User: The target is a glutaredoxin family protein, possibly one domain of a longer chain; glutaredoxins are small enzymes that handle thiol-disulfide chemistry. The binder is a nanobody.

Target sequence: MPNITLTLIGKPSCHLCDDARLVVNDVVAQLHSADSPAIDPGVSRLIVRELSIETDRALFDEYWEQIPVLLINGKVHNFWRIDPVRLTNSLKELL

Starting binder sequence: QVQLQESGGGLVQAGGSLRLSCAGSGRTDGIATMAWFRQAPGKEREFVSSIWILLGRTVYRDSVKGRFTIARDNAANAVYLQMNSLKPEDTAVYYCAAREFGRNYDYWGQGTQVTVSS

Where does the binder sit?

Expert: Mostly on target helix residues L22, V23, D26, V27, A29, Q30, P84, V85 and T88, plus loop residues S33, A34 and D35. That is a greasy surface with one prominent negative charge, D26. From the binder, W52, L54, L55 and R57 in CDR2 and R99, F101 and G102 in CDR3 reach it. Residues are counted straight along each chain. Structures and effects alike are computed from models and interface scores, not measured in an experiment.

User: The first round combines L55N in CDR2 with F101W and R103K in CDR3. Judge the variant: does predicted binding to the target drop?

Expert: Yes, L55N, F101W and R103K together are predicted to lower it, so the parent sequence stays as it was. In the parent, L55 lies against target T88 and K92, and F101 against V27 and P84; R103 has no steady contact. The variant's modelled placement is unreliable, so its new contacts can't be read. Swapping greasy L55 for polar N may hurt, but the three are not separated.

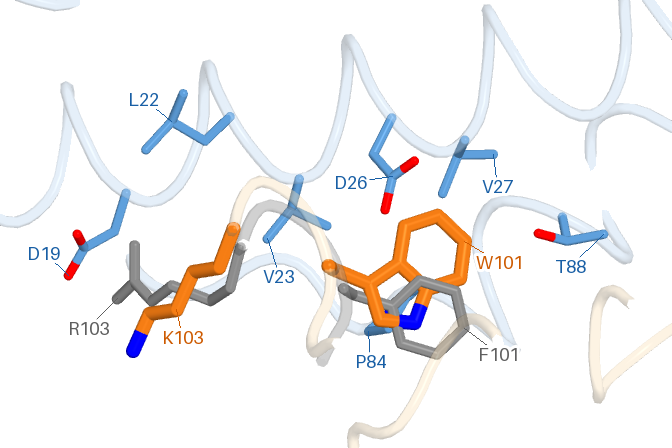
Close-up of F101W and R103K, old side chains gray and new ones orange, near target residues D26, V27 and P84 in blue. The close-ups each come from a single predicted structure, whose polar contacts are dashed; the text counts only contacts that most of the models share.

User: Next is T33V, a single CDR1 replacement. What's its effect on predicted binding?

Expert: Positive: T33V is predicted to improve binding by a large margin, and it joins the parent sequence. Neither T33 nor V33 steadily touches the target, so the benefit is indirect. The modelled pose shifts, and W52 now packs against target D26 and A29 and hydrogen-bonds to S33, while leaving L31. Why V33 favors this shift is not visible in the contacts.

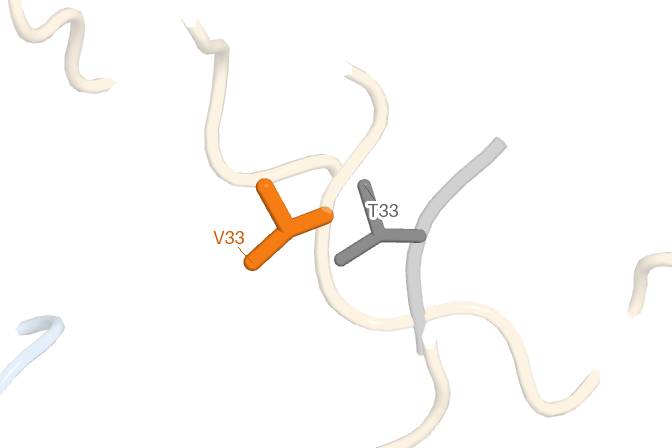
Close-up of T33V in CDR1, with no target residue near enough to be drawn.

User: The next round makes three CDR2 replacements: W52Y, L55Q and V59N. Does that cost us anything in predicted binding?

Expert: Yes, W52Y, L55Q and V59N together are predicted to lose a great deal, and the parent sequence is kept. There, W52 covers target D26, A29 and Q30 and bonds to S33. L55 packs on Q30, T88 and K92, with its backbone hydrogen-bonded to Q30; V59 only grazes S33 and D35. The model finds no dependable placement for the variant. Less greasy side chains at 52 and 55 plausibly suit this surface poorly, though the round can't say which replacement matters most.

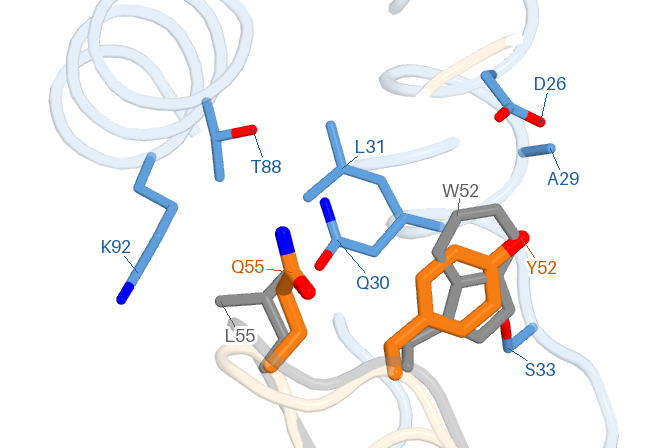
Close-up of W52Y and L55Q near target residues D26, A29, Q30, S33 and T88.

User: Now V59I in CDR2, with F101V and G102A in CDR3. Would that be a step backward for this binder?

Expert: Yes, V59I, F101V and G102A together are predicted to worsen binding greatly; the parent sequence stands. F101 there packs on target D26, V27, Q30 and P84, and G102's backbone hydrogen-bonds to D26. Those contacts can't be traced in the variant, whose pose is uncertain. V is smaller than F and would probably fill less of that surface, but the blame can't be divided.

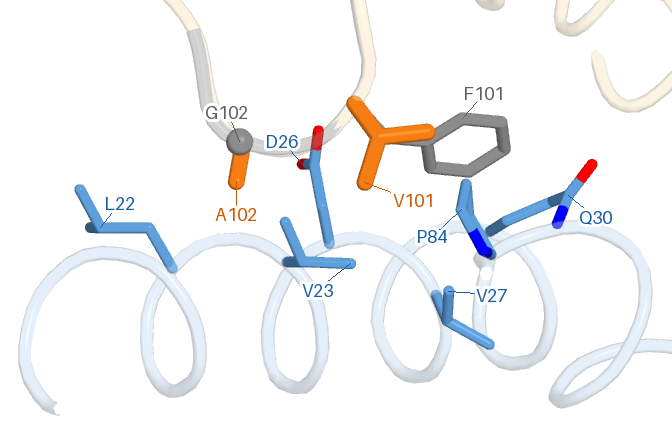
Close-up of F101V and G102A near target residues D26, V27, Q30 and P84.

User: L55V is tried alone in CDR2. Is predicted binding lost?

Expert: No, with L55V it is predicted to be preserved, at about the same level. With no gain, the parent sequence keeps L55. V55 still packs on target Q30 but gives up T88, K92 and the backbone hydrogen bond to Q30. Those lost contacts seem to contribute little, perhaps because V keeps a greasy surface against Q30.

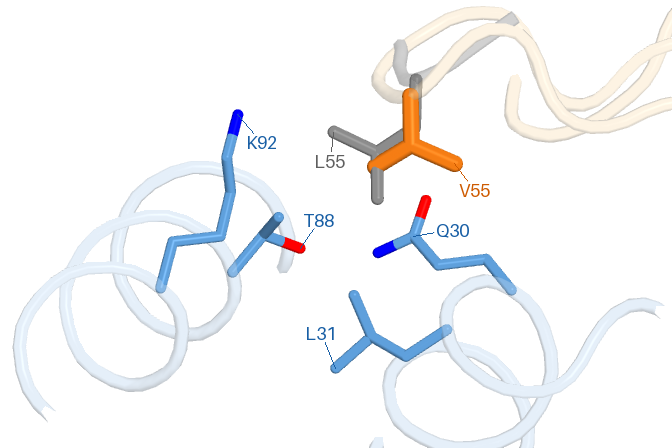
Close-up of L55V near target residues Q30, T88 and K92.

User: Another single replacement, F101L in CDR3. Judge the variant: does predicted binding drop?

Expert: Yes, F101L alone is predicted to drop it sharply, so F101 stays. F101 packs on target D26, V27, Q30 and P84; with L101, the modelled complex has no trustworthy arrangement. L is also greasy, so greasiness alone appears insufficient. The size and shape of F probably matter.

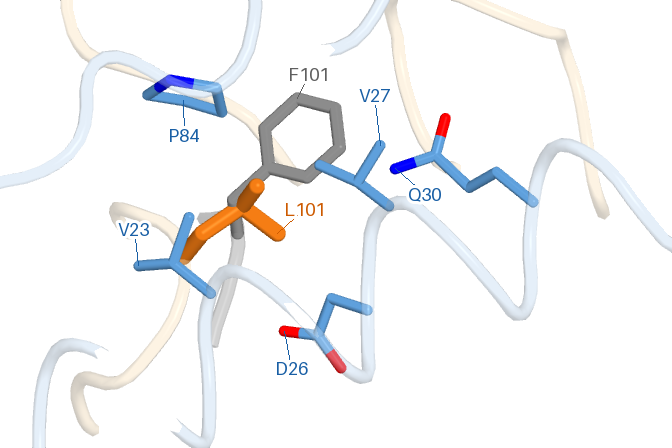
Close-up of F101L near target residues D26, V27, Q30 and P84.

User: The next round joins T58Q and V59K in CDR2 with G102F in CDR3. The effect on predicted binding?

Expert: Negative: T58Q, V59K and G102F together are predicted to weaken binding severely, and none is carried forward. T58 and V59 touch the target only lightly, at D35 and at S33 and D35. G102 lies close enough for its backbone to hydrogen-bond to D26. A bulky F there may crowd the contact, but the variant's pose is too unsure to show it, and the replacements aren't isolated.

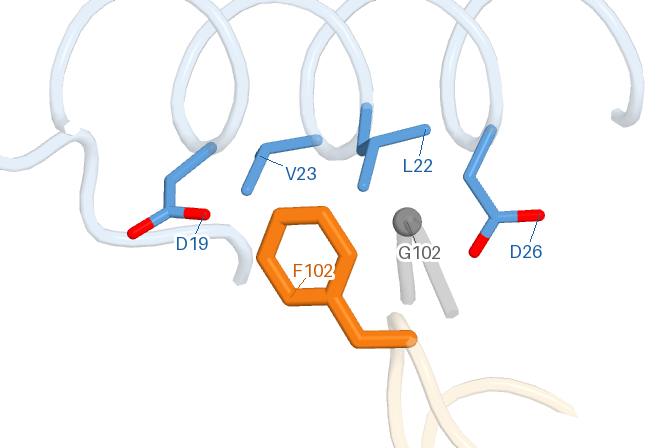
Close-up of G102F near target residues L22, V23 and D26.

User: What about L54K and R57K in CDR2 with G102S in CDR3? Does this cost us predicted binding?

Expert: Yes, L54K, R57K and G102S together are predicted to cost a lot; the parent sequence is unchanged. L54 packs on target V85 and T88, R57's side chain hydrogen-bonds to the backbone of L31 and lies along S33, and G102's backbone bonds to D26. None of these can be confirmed in the variant. Putting a charged K where L54 meets greasy V85 is a likely problem, though not a proven sole cause.

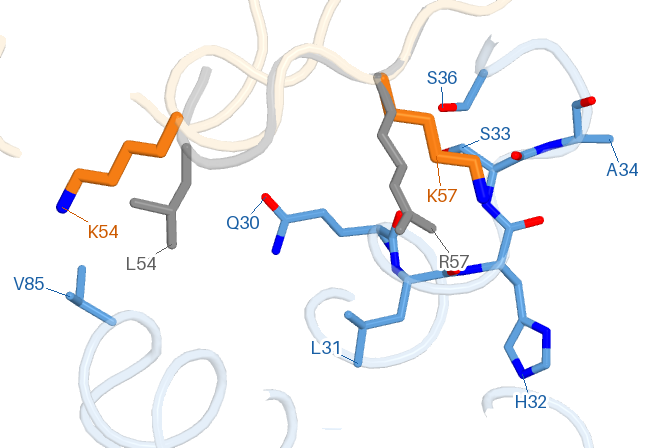
Close-up of R57K and L54K near target residues L31, S33 and V85.

User: L55P in CDR2 now comes with F101V and G102F in CDR3. Would this be a step backward?

Expert: Yes, L55P, F101V and G102F together are predicted to make binding far worse, and the parent sequence remains. They alter L55's contacts with target Q30, T88 and K92, F101's packing around V27 and P84, and the site of G102's backbone bond to D26. The model can't place the result reliably. Smaller V101 may again leave surface uncovered, but three simultaneous changes hide their separate effects.

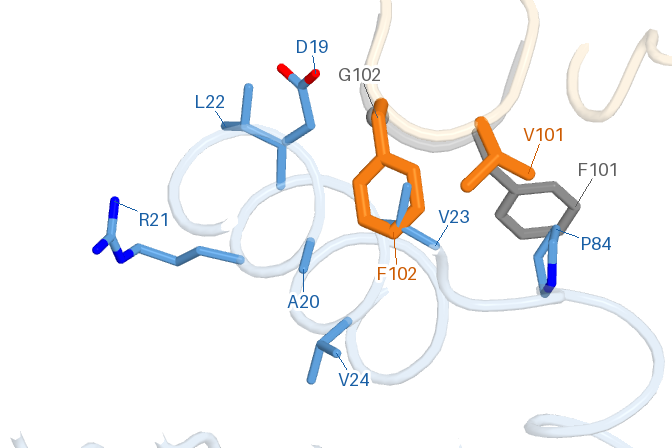
Close-up of G102F and F101V near target residues L22, V23 and P84.

User: Three CDR2 replacements follow: L54R, L55I and R57Q. Is predicted binding lost?

Expert: Yes, with L54R, L55I and R57Q together it is predicted to decline steeply, so the parent sequence holds. L54 sits on target V85 and T88, L55 on Q30, T88 and K92, and R57 on L31 and S33. No firm set of replacement contacts emerges. The charge of R54 beside greasy V85 is a reasonable suspect, but the round doesn't isolate it.

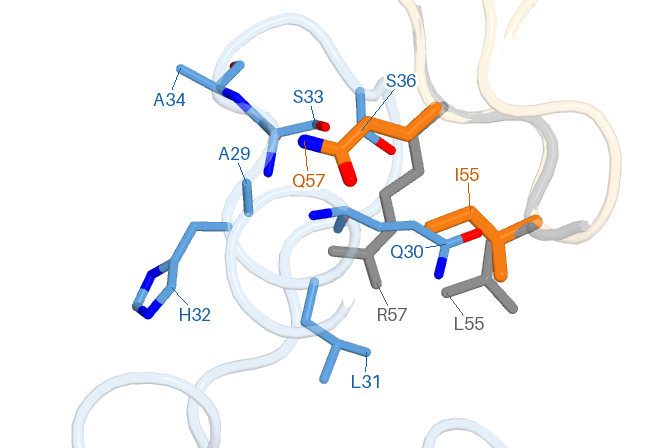
Close-up of R57Q and L55I near target residues Q30, L31 and S33.

User: Now three neighbors in CDR3: R99Y, F101G and G102F. Judge the variant: does predicted binding drop?

Expert: Yes, R99Y, F101G and G102F together are predicted to cut it heavily; all three are dropped. R99 forms a salt bridge with target D26, F101 packs on D26, V27, Q30 and P84, and G102's backbone bonds to D26. Y99 has no positive charge to pair with D26, and G101 has no side chain to pack. Either could contribute, and the uncertain pose can't settle it.

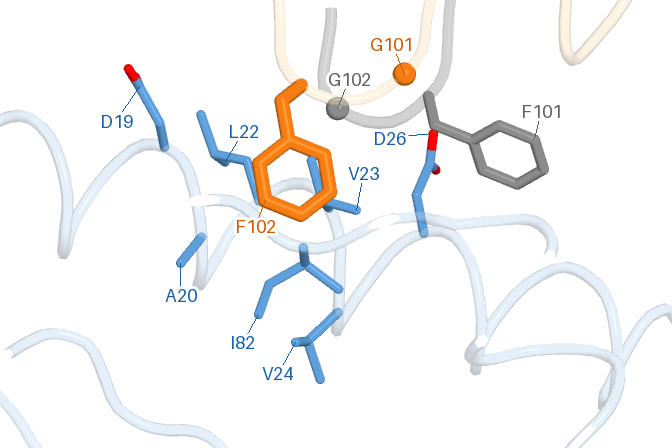
Close-up of G102F and F101G near target residues L22, V23 and D26.

User: The next round has R57P in CDR2 with R99N and F101Y in CDR3. The effect on predicted binding?

Expert: Negative: R57P, R99N and F101Y together are predicted to do major harm, and the parent sequence stays. R57's side chain bonds to the backbone of target L31, R99 pairs with D26, and F101 packs around V27 and P84. The variant settles into no credible pose. Uncharged N99 can't form the salt bridge, a plausible factor; what F101Y does by itself remains unknown.

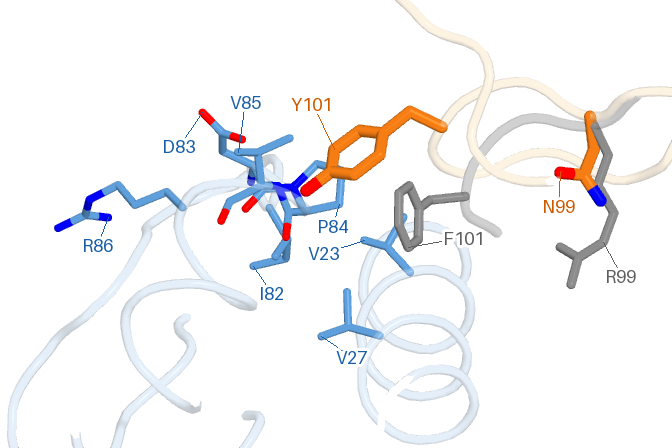
Close-up of F101Y and R99N near target residues V27, P84 and V85.

User: G30N in CDR1 joins L55V and R57G in CDR2. Does this cost us anything in predicted binding?

Expert: No, G30N, L55V and R57G together are predicted to gain binding, and all three enter the parent sequence. N30 grazes target P84, V55 packs on Q30 and A34, and L54 adds Q30. In exchange, R57's hydrogen bond to L31 is gone, G57 only brushes S33, and Y60 leaves D35. L55V alone was neutral, so the gain probably needs G30N, R57G or the combination. The contacts don't say which.

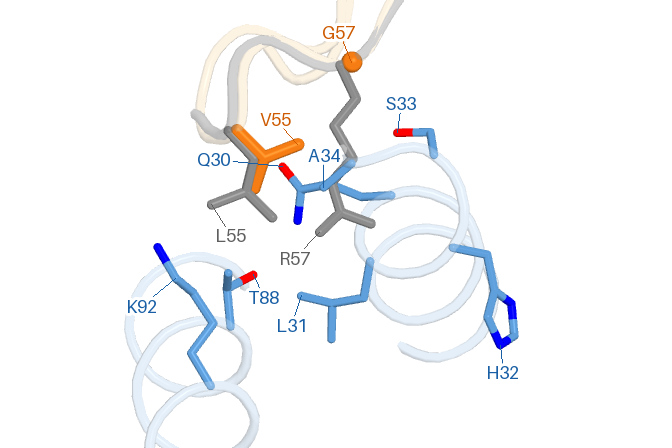
Close-up of L55V and R57G near target residues Q30, L31, S33 and A34.

User: From that parent sequence, G57N in CDR2 is combined with R99T and F101V in CDR3. Would this be a step backward?

Expert: Yes, G57N, R99T and F101V together are predicted to worsen binding drastically; the parent sequence is kept. G57 has only a light touch on target S33, whereas R99 pairs with D26 and F101 packs on D26, V27, Q30 and P84. The variant's contacts can't be trusted. T99 lacks the charge for D26 and V101 is smaller than F, so both are suspects, but neither is singled out.

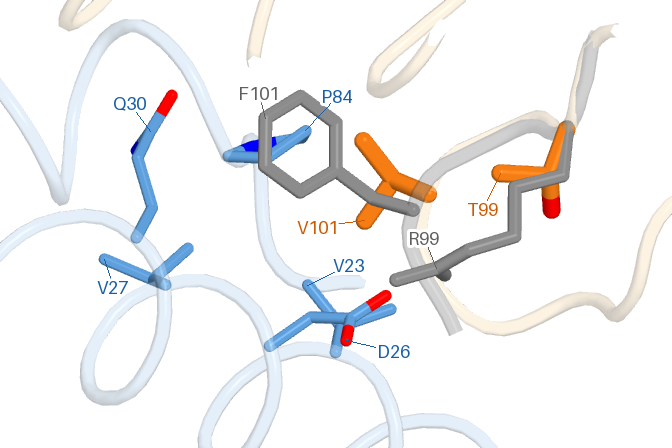
Close-up of F101V and R99T near target residues D26, V27, Q30 and P84.

User: Next, W52Q and L54S in CDR2 with E100N in CDR3. Is predicted binding lost?

Expert: Yes, with W52Q, L54S and E100N together it is predicted to fall dramatically, so none is adopted. W52 packs on target D26, A29 and Q30 and bonds to S33; L54 packs on Q30 and V85; E100 merely skims D26. The model offers no secure pose for the variant. Losing two large greasy side chains probably strips away packing, though the shares can't be assigned.

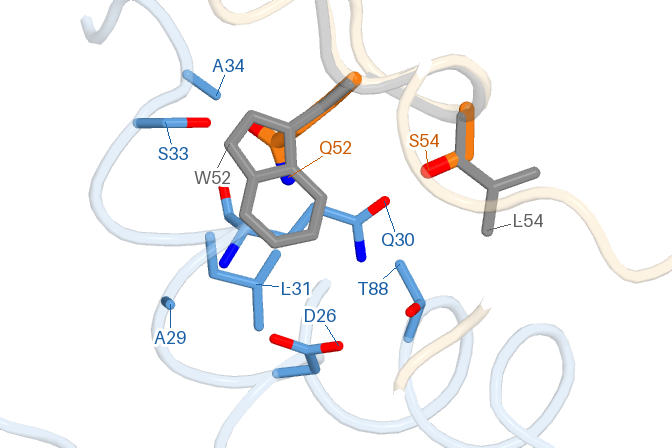
Close-up of W52Q and L54S near target residues D26, A29, Q30 and S33.

User: F101T is tested by itself in CDR3. Judge the variant: does predicted binding drop?

Expert: Yes, F101T alone is predicted to reduce it enormously, and F101 remains. F101 packs on target D26, V27, Q30 and P84, and no reliable pose survives the replacement. T is smaller and more polar, so it likely covers this patch poorly.

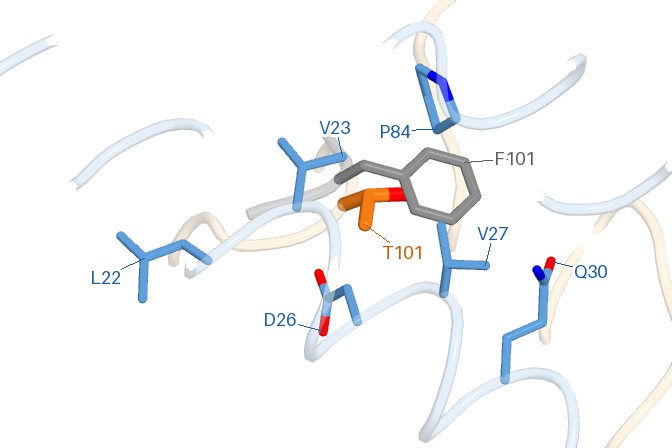
Close-up of F101T near target residues D26, V27, Q30 and P84.

User: N30L in CDR1 is now paired with R99K and N104S in CDR3. The effect on predicted binding?

Expert: Positive: N30L, R99K and N104S together are predicted to improve binding, and all three join the parent sequence. K99 keeps the salt bridge to target D26, as expected from its positive charge. L30 no longer grazes P84, and position 104 has no steady contact before or after. The contacts therefore don't explain the gain or show which replacement brings it.

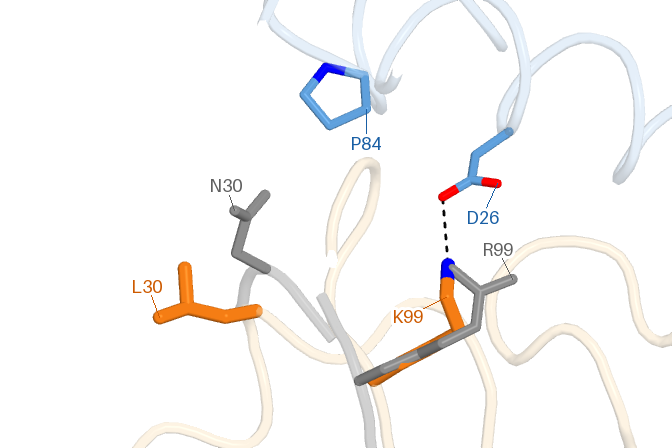
Close-up of R99K and N30L near target residues D26 and P84.

User: Then K99Y, alone in CDR3. Does it cost us anything in predicted binding?

Expert: Yes, K99Y is predicted to lose a great deal, so K99 stays. K99 forms a salt bridge with target D26. Y99 carries no positive charge to replace it, the likeliest reason the modelled complex loses its dependable pose.

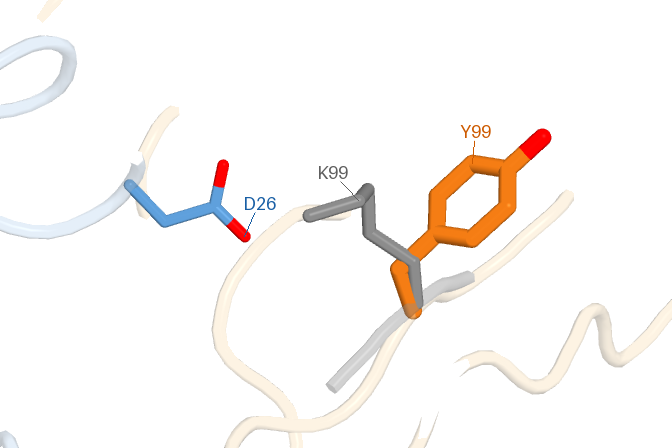
Close-up of K99Y near target residue D26.

User: Which sequence is best overall?

Expert: The parent sequence left after K99Y is set aside. It carries T33V, G30L (reached through N30), L55V, R57G, R99K and N104S, and is predicted to bind far better than the start.

Final binder sequence: QVQLQESGGGLVQAGGSLRLSCAGSGRTDLIAVMAWFRQAPGKEREFVSSIWILVGGTVYRDSVKGRFTIARDNAANAVYLQMNSLKPEDTAVYYCAAKEFGRSYDYWGQGTQVTVSS

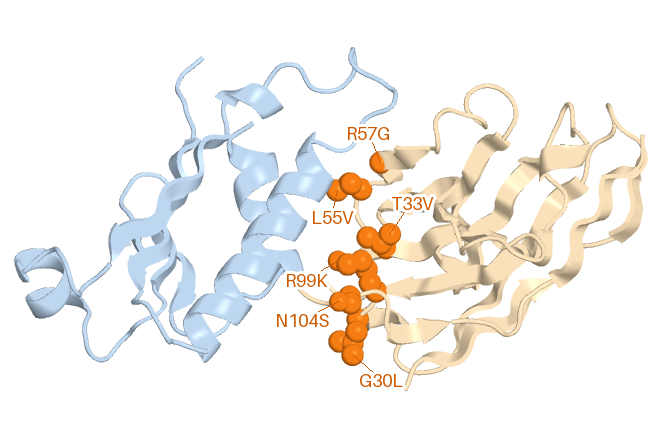
The whole complex, target pale blue and binder pale orange, with the side chains that differ from the start as orange spheres.

User: So what does this target want from a binder?

Expert: The predictions favor a greasy CDR2 face and a CDR3 that combines one positive charge with one well-fitted ring. At 101, keep F against target D26, V27, Q30 and P84: L and T each fail alone, while W and Y appear only in losing combinations. At 99, use K or R to pair with D26; Y fails alone, and N and T fail in company.

At 52, W covers D26, A29 and Q30, and Y or Q is best avoided. At 54, L suits Q30 and V85, whereas K, R and S look risky. These warnings at 52 and 54 come only from combined replacements. At 55, V serves as well as L; N, Q, P and I are unproven, having been tried only in losing groups.

Keeping G102 is prudent, since its backbone bonds to D26 and A, S and F all appear in losing rounds, but none is tested alone. Position 57 doesn't need R's hydrogen bond, as G sits in the best design. Finally, look beyond direct contacts: V33 touches nothing on the target, yet T33V alone brings a large predicted gain.